The target is the Rib/alpha-like domain-containing protein from Lactobacillus jensenii, in a sequence that may cover one domain of it: MTQRVETDSHGQLPENADSGIKNLGDLPEGTHAVWGQGAQTIVDGMKPGETKDVPATIEFPDGSTKDVTIPVYKTSTRDQGTLNLPTDKVPVDDTKHITDEDKGKVIDNVKKSNPDKDITDAHVDDDGTFHGKVDGQDVVVPGTETVVEKQKESLNPPTDKVPVDDTKHITDEDK
The starting design is an antibody Fv, with each chain numbered sequentially as shown: VH: QVQLQQSGAELVKPGASVKLSCKASGYDFTDYIMNWVRQRPEQGLEWIGWIYLKYDLTQYNEKFKGKATLTTDTSSSTAYMQLSRLTSEDSAVYFCARVQNDNTFGYWGQGTLVTVSA VL: DIVMTQSPATLSVTPGDRVSLSCRASQSIRHLLHWYQQKSHESPRLLIKYASRLASGIPSRFSGSGSGSDFTLSINSVEPEDVGVYYCQNMKTDPTTFGAGTKLELK

This is the structural model for those sequences.
Amino acid sequence: MTQRVETDSHGQLPENADSGIKNLGDLPEGTHAVWGQGAQTIVDGMKPGETKDVPATIEFPDGSTKDVTIPVYKTSTRDQGTLNLPTDKVPVDDTKHITDEDKGKVIDNVKKSNPDKDITDAHVDDDGTFHGKVDGQDVVVPGTETVVEKQKESLNPPTDKVPVDDTKHITDEDK
Amino acid sequence: QVQLQQSGAELVKPGASVKLSCKASGYDFTDYIMNWVRQRPEQGLEWIGWIYLKYDLTQYNEKFKGKATLTTDTSSSTAYMQLSRLTSEDSAVYFCARVQNDNTFGYWGQGTLVTVSA
Amino acid sequence: DIVMTQSPATLSVTPGDRVSLSCRASQSIRHLLHWYQQKSHESPRLLIKYASRLASGIPSRFSGSGSGSDFTLSINSVEPEDVGVYYCQNMKTDPTTFGAGTKLELK
């Protein structure tokens, strides 16, 4: 009756439980499934790579229901690949002593190039090296890929050379 | 038939703690989430949290973190809620409610009145 | 948290009236909305599940409609036994949240 469901790269369940119904197309038209109370909390408590049975209810078009459990696999970083390198480098005065404001811009650029990834514990070293976690795994982007010296900026064709003005952008710890 | 039988009314002083019980029968206690809901006088329903024994999980409404602690005793099929550092704001009827097979709160206990008075 | 807003707070009716109770969610909850009835000195009772489906044993004069963020509970001919408070519940998210309730009373 049921089949395994995988979370997305952020550990989120699909909006409904339809993908956990084996041969859904053979069931009466209008059959669907909903996740039970606490489904996402069960998944949030799983380690990446684990599979656990998660409550769901199948609803048939005549109004009848059937309780099921659907095995849910929590996607791990091994399944989701690595970070994309930022497409934009932050222009800085000194690539070995970047400001806190510029560190914030590095974090923004890394996140911009990885919109489908939940990056936690993000921080940047004085040389521009980015550190963070994706699904509990450490990830790193070297400073050579995050910052560029301003005179080198004029030699590169990016159009996003922006003065450092945002004093409120800082890294946050993951919850 | 599913039944939830709650403990009797409590009269307690400010600053004390109280432990409320909800004894379940008619189903496999470990297979379903038990919810707790507060209803203060002439006010609506407030969800407090739930406990799911199968995976040893709890979830709390942020406003009740540090106030409520949910536990169970599997051998007696009883859910417990401890309320700590009570104030007059905690005077209310407290319900347990089990999620039903269609993801609804289909079974409710009769409620326990807690009165916090000096 | 999703805020559930019910209106009106109190509705005074005469038996036989057709009434509608409003529930609005602060963001879309699709159809994952339940309604409960609570009579005086009783525990809440499930009335409507998934916005529009009548719970077992509930009279057909009750109906529900809506999806997304706007929901309505209707009673097509109020009976004296319908006096009580009606709550909507968001069941899409953790935490689950309730509206403040609509009190239905006789004139």
Every structure and every outcome described here comes from a structure prediction model; none has been measured in an assay.

The first step pairs two mutations, heavy Y32L in CDR-H1 and light Y50D in CDR-L2. Predicted affinity falls, and the starting design stays the best design so far. Heavy Tyr32 makes only slight contact with target Asp67, and heavy Leu32 makes no lasting one. Light Tyr50 lies against target Val34 and Glu59, whereas light Asp50 places a negative charge near the negative Glu59. That repulsion may contribute, but the step does not separate the two mutations.

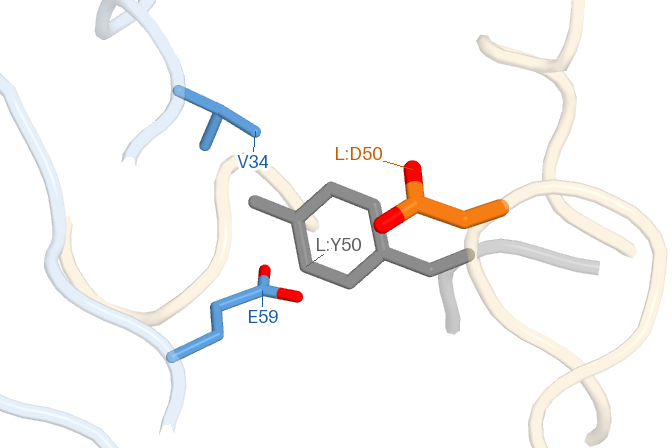
Light Y50D, with the old side chain in gray, the new one in orange, and target Val34 and Glu59 in blue. The close-ups each come from a single predicted structure, whose polar contacts are dashed; the text follows the consensus of the predictions, so the two can differ.

Next come heavy V99F in CDR-H3 and light K92Y in CDR-L3. The pair is computed to be very unfavorable, and the starting design is kept. Heavy Val99 only grazes target Gln37, and light Lys92 has no stable partner on the target. With both mutations in place, the model no longer settles on a reliable placement, so there are no new contacts to interpret. Two bulky aromatic rings may be hard to accommodate here, though either one could be responsible.

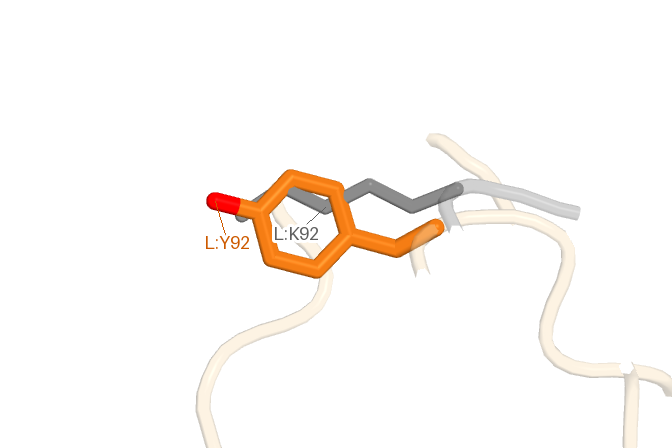
Light K92Y, with the variant laid onto the earlier design's pose; no target residue is close enough to be drawn.

Heavy I33V in CDR-H1 and light L32F in CDR-L1 are then made together in the starting design, and the modelled interface deteriorates. The mutations are not carried forward. Heavy Val33 still rests on target Gln37, as Ile33 does, and light Phe32 even gains contact with target Val34, where Leu32 has no stable contact. Elsewhere, light Asp94 loses its hydrogen bond to target Thr41. That loss may matter, but the contacts do not show which mutation causes it.

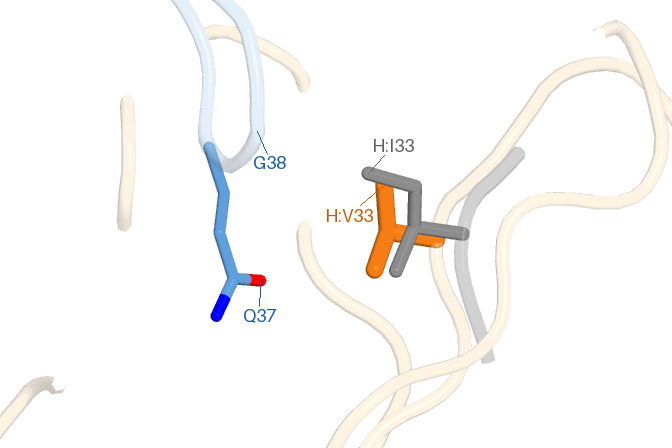
Heavy I33V, shown with target Gln37 and Gly38.

Light Y50F is tested alone, at the CDR-L2 position already seen as Asp. Predicted affinity rises, and this becomes the best design so far. Light Phe50 keeps the contacts of Tyr50 with target Val34 and Glu59 and adds Thr57. The only chemical difference is the missing hydroxyl, so a less polar ring probably suits the surroundings of Val34 better. The heavy chain also adjusts: Leu57 and Gln59 engage target Thr41, and the side chain of Asn101 now hydrogen-bonds to the backbone of target Val68. In exchange, the backbone bond from Asn101 to Thr57 and the bond from light Asp94 to Thr41 are lost.

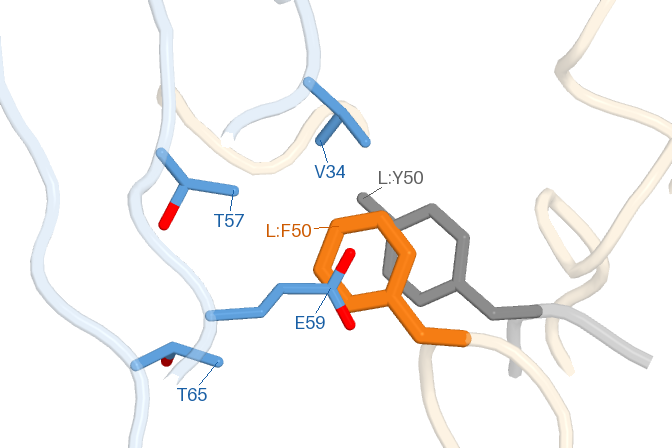
Light Y50F, shown with target Val34, Thr57, Glu59 and Thr65.

Heavy N101S, in CDR-H3, is the single mutation of the following step. The modelled interface deteriorates, and Asn101 is retained. Asn101 touches target Pro55 and Asp67, and its side chain hydrogen-bonds to the backbone of Val68. Ser101 keeps Asp67 and regains a backbone hydrogen bond to Thr57, but loses Pro55 and the Val68 bond. The likely reason is size: serine is shorter than asparagine. Some neighboring contacts also go, among them the salt bridge between light Arg53 and target Glu59.

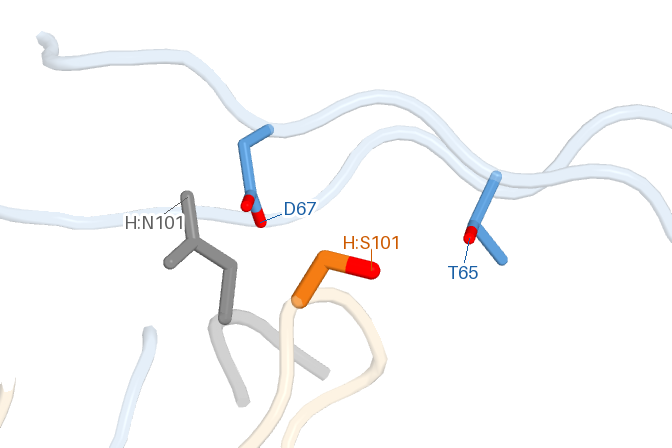
Heavy N101S, with the old binder laid onto the new pose, beside target Thr65 and Asp67.

Light F50K returns to CDR-L2, again as a lone change. It is computed to be very unfavorable, so Phe50 remains. The attraction expected from opposite charges does appear, since light Lys50 forms a salt bridge with target Glu59. What disappears is the contact of the ring with Val34 and Thr57, along with heavy-chain contacts to Thr57 and Val68. Apparently one charge pair does not make up for the lost aromatic surface.

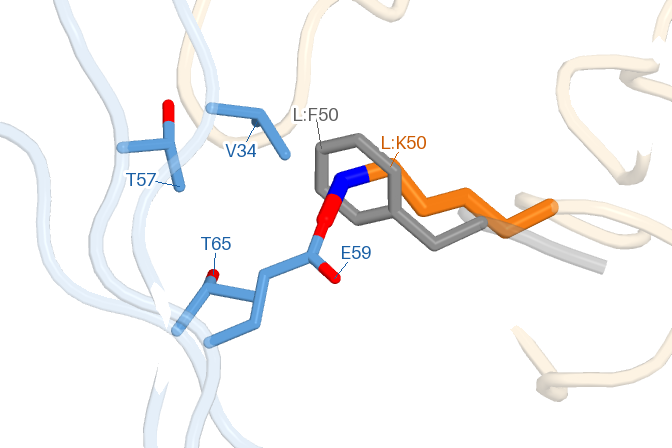
Light F50K, shown with target Val34, Thr57, Glu59 and Thr65.

Two heavy-chain mutations follow, N35L in CDR-H1 and Y55R in CDR-H2. Together they cause a large fall in predicted affinity, and neither is kept. Asn35 hydrogen-bonds to target Gln37. Tyr55 lies against Ile42 and Lys52, and its side chain hydrogen-bonds to the backbone of Asp53. The variant has no dependable modelled placement, so the fate of these contacts is unknown. Arginine would bring a positive charge toward the positive Lys52, a plausible problem, but leucine at position 35 could be equally to blame.

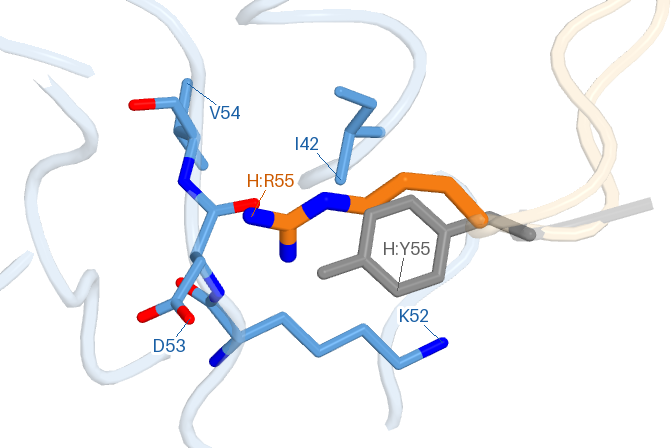
Heavy Y55R, with the variant laid onto the earlier design's pose, beside target Ile42, Lys52, Asp53 and Val54.

Heavy N35H is combined with heavy Q100R in CDR-H3. Here too the modelled interface deteriorates badly, and the best design so far is unchanged. Asn35 has its hydrogen bond to target Gln37, while Gln100 only brushes Asp67. An arginine near Asp67 might look attractive on charge alone, yet no trustworthy placement of the variant emerges. Histidine can also hydrogen-bond but is larger than asparagine, so size may be the difficulty at position 35; the pairing leaves this open.

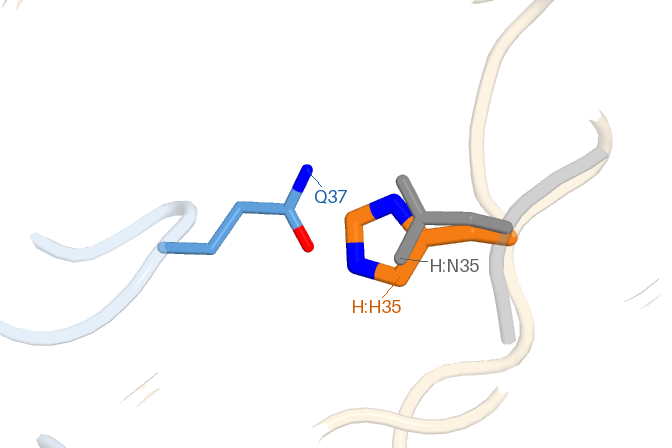
Heavy N35H, with the variant laid onto the earlier design's pose, beside target Gln37.

Heavy L53A and light R53L, both in CDR-H2 and CDR-L2 respectively, form the next step. Predicted affinity rises, and both mutations are carried forward. Heavy residue 53 has no stable target contact before or after. Light Arg53 is much busier: it touches target Glu59 and Gly63, forms a salt bridge with Glu59, and hydrogen-bonds through its side chain to the backbones of Phe60 and Gly63. Light Leu53 keeps only the contact with Gly63. The contacts therefore do not explain the gain, and it cannot be assigned to either mutation. They do show that the salt bridge is dispensable in this model.

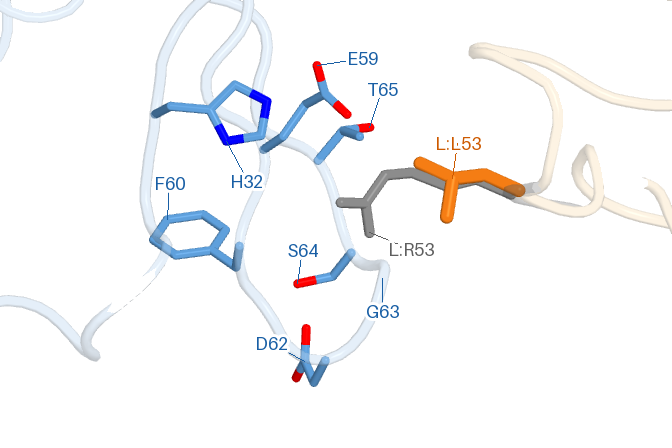
Light R53L, shown with target His32, Glu59, Phe60, Asp62, Gly63, Ser64 and Thr65.

Heavy N101S reappears, this time with light F50S. The combination is computed to be very unfavorable and is dropped. Heavy Ser101 gains hydrogen bonds to target Thr57, through its backbone, and to Asp67, but gives up Pro55 and the bond to the Val68 backbone. Light Ser50 leaves Val34 and Thr57 and only skims Glu59. New hydrogen bonds from heavy Asn103 and light Asp94 do not rescue the design. Both replacements are small, and lost contact surface is a likely factor, though their shares cannot be separated.

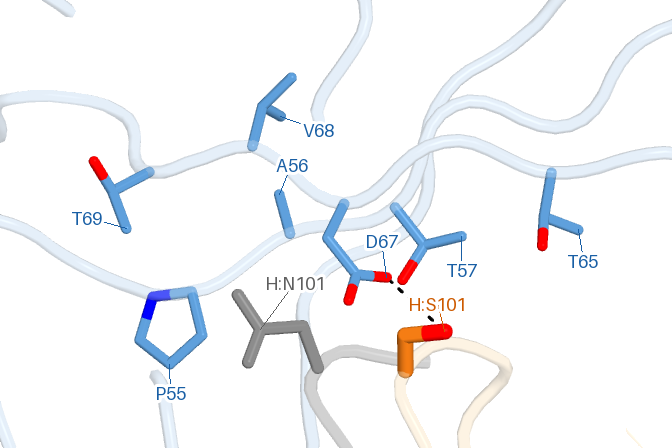
Heavy N101S, shown with target Pro55, Ala56, Thr57, Thr65, Asp67, Val68 and Thr69.

Heavy D31N, a single mutation in CDR-H1, leaves predicted affinity about the same, and Asp31 stays. Neither Asp31 nor Asn31 has a stable contact with the target. Removing a negative charge at a position without a target partner would be expected to matter little, which agrees with the result.

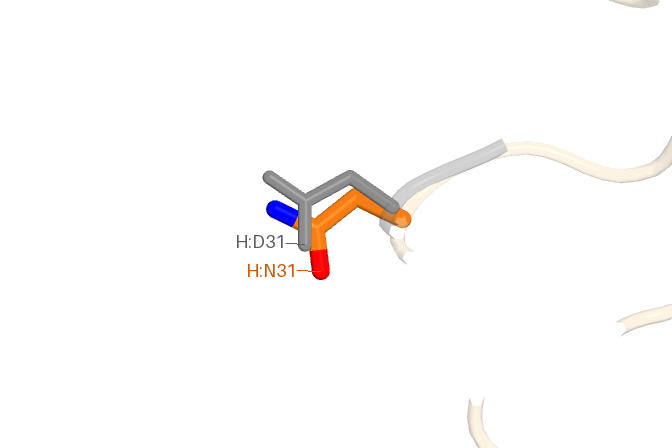
Heavy D31N, with the old binder laid onto the new pose; no target residue is close enough to be drawn.

Heavy Y52F in CDR-H2 is then joined with heavy N103G in CDR-H3. The modelled interface improves, and the pair enters the best design so far. Phe52 rests on target Ile42 just as Tyr52 does. Asn103 touches Gly36 and Gln37 and hydrogen-bonds through its side chain to the backbone of Trp35; Gly103, having no side chain, keeps no stable contact. On the light chain, His31 now meets Glu59 and Phe50 reaches Thr65. These additions accompany the gain, but the contacts do not clearly explain it or divide it between the mutations.

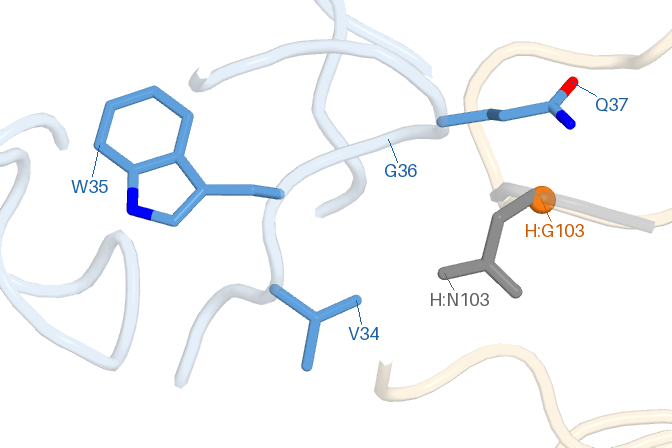
Heavy N103G, shown with target Val34, Trp35, Gly36 and Gln37.

Heavy V99Y tests CDR-H3 with one mutation. Predicted affinity falls sharply, and Val99 is retained. On contacts alone this is surprising: Tyr99 still covers target Gln37, adds Gly36, and hydrogen-bonds through its side chain to the Gln37 backbone. Nearby, Asn101 trades its side-chain bond to Val68 for a backbone bond to Thr57. The larger side chain may be poorly accommodated at this position, outweighing what it gains.

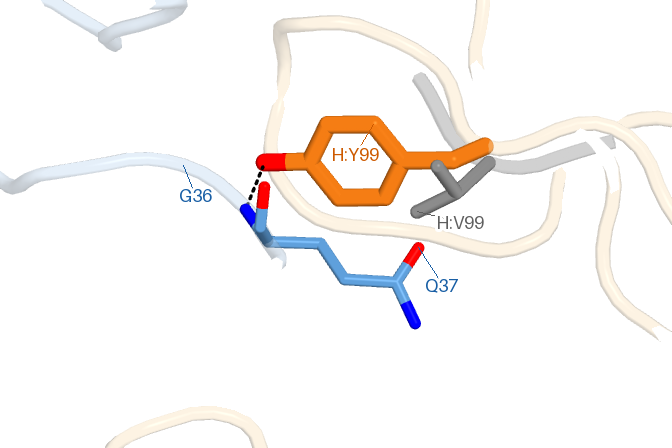
Heavy V99Y, shown with target Gly36 and Gln37.

Heavy Y55R is tried again, now alongside heavy D102L in CDR-H3. The modelled interface deteriorates greatly, and both original residues stay. Tyr55 contacts target Ile42 and Lys52 and hydrogen-bonds to the Asp53 backbone. Asp102 touches Thr57 and makes a backbone hydrogen bond to Asp67, although its own negative charge lies near that residue. No credible placement is predicted for the variant. Positive charge near Lys52 remains a possible cause, but D102L prevents a firm assignment.

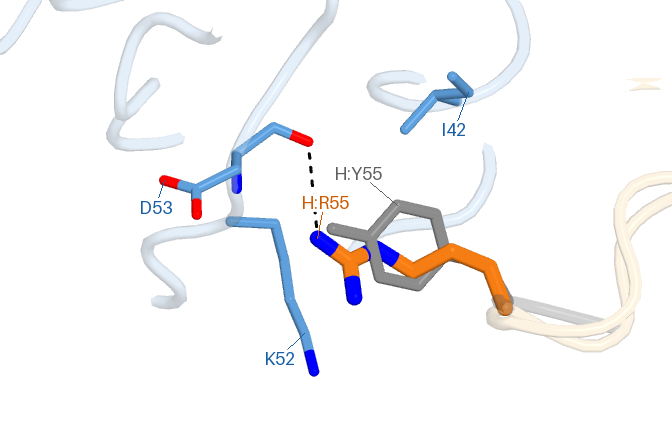
Heavy Y55R, shown with target Ile42, Lys52 and Asp53.

Heavy N35V and heavy N101P are made together, and the result is computed to be very unfavorable. Nothing is carried forward. Val35 has no stable contact in place of the hydrogen bond to target Gln37, which fits its nonpolar side chain. Pro101 still touches Asp67 but loses Pro55 and the bond to the Val68 backbone. The whole binder also shifts on the target, and heavy Trp50 and light Met91 both leave Gln37. Either mutation could have prompted the shift.

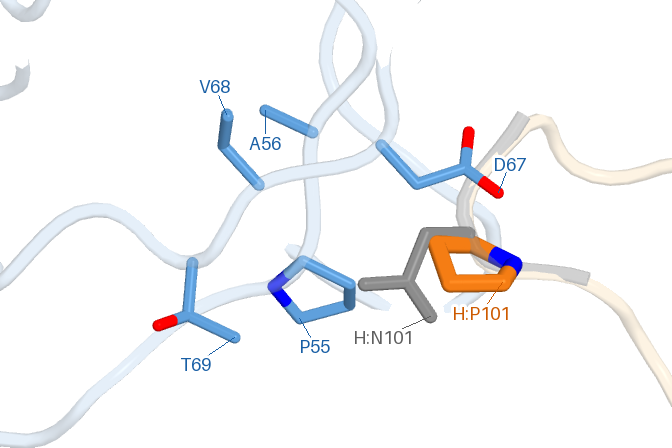
Heavy N101P, shown with target Pro55, Ala56, Asp67, Val68 and Thr69.

The next pair is heavy L57R in CDR-H2 and heavy N101D in CDR-H3. Predicted affinity drops by a large margin, and the best design so far is kept. Leu57 rests on target Ile42, and Asn101 has its usual contacts with Pro55, Asp67 and the Val68 backbone. The model gives the variant no reliable placement. Asp101 would bring negative charge toward Asp67, which may be unfavorable, but the arginine could also be responsible.

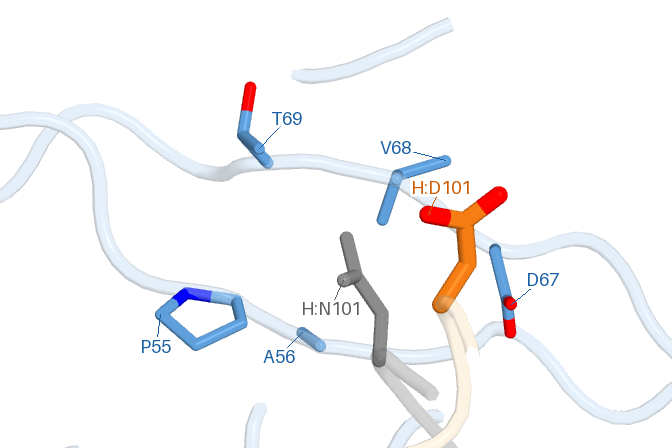
Heavy N101D, with the variant laid onto the earlier design's pose, beside target Pro55, Ala56, Asp67, Val68 and Thr69.

Light L32I in CDR-L1 and light F50Y in CDR-L2 are introduced together. The modelled interface deteriorates strongly, and neither is accepted. Leu32 touches target Val34, while Ile32 has no stable contact. Tyr50 keeps Val34 and Glu59 but loses Thr57 and Thr65, both reached by Phe50. The added hydroxyl may again be a poor match, although L32I shares in the result.

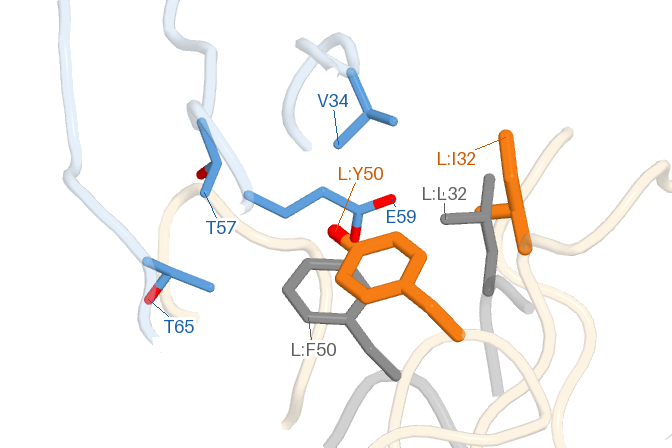
Light F50Y and light L32I, shown with target Val34, Thr57, Glu59 and Thr65.

The overall best is the design that carries light Y50F and R53L with heavy Y52F, L53A and N103G, and its predicted affinity is far above that of the start: VH: QVQLQQSGAELVKPGASVKLSCKASGYDFTDYIMNWVRQRPEQGLEWIGWIFAKYDLTQYNEKFKGKATLTTDTSSSTAYMQLSRLTSEDSAVYFCARVQNDGTFGYWGQGTLVTVSA VL: DIVMTQSPATLSVTPGDRVSLSCRASQSIRHLLHWYQQKSHESPRLLIKFASLLASGIPSRFSGSGSGSDFTLSINSVEPEDVGVYYCQNMKTDPTTFGAGTKLELK

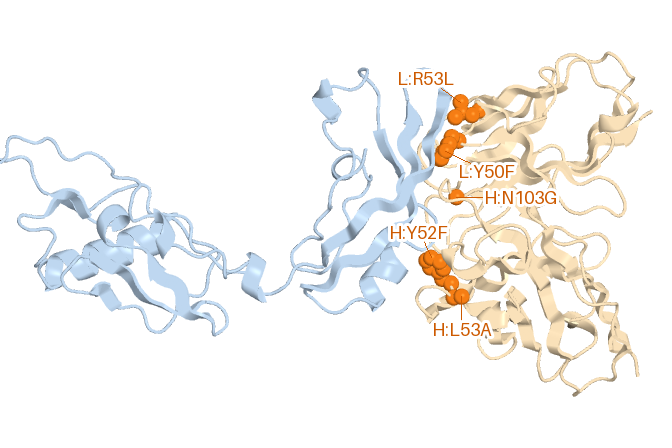
The whole final complex, with the target in pale blue, the binder in pale orange, and the side chains that differ from the start as orange spheres.

For this target, the predictions favor a nonpolar aromatic ring at light position 50, set among target Val34, Thr57, Glu59 and Thr65. Phe is preferred to Tyr and Lys in single changes; Asp and Ser also do poorly, but only in combinations. At heavy position 101, asparagine is favored for its reach to Pro55, Asp67 and the Val68 backbone. Ser is worse alone, and Pro and Asp fail only in company. Heavy position 99, facing Gln37, favors compact Val: Tyr is strongly unfavorable alone, and Phe fails in a pair.

Other lessons are less certain. Asn at heavy 35, with its hydrogen bond to Gln37, appears worth keeping, since Leu, His and Val all accompany large losses, though never alone. Tyr at heavy 55 and Leu at heavy 57, both against Ile42, likewise seem preferable to Arg. Phe at heavy 52, Gly at heavy 103 and Leu at light 53 belong to favorable pairs, so their separate value is unknown. Heavy position 31 appears neutral to loss of its charge.

What the predictions advise against is bulk at heavy 99, lost ring surface at light 50 and, more tentatively, negative charge added near Glu59 or Asp67. They also caution against counting contacts as proof: a new salt bridge or hydrogen bond can accompany a worse design, and losing one can accompany a better one.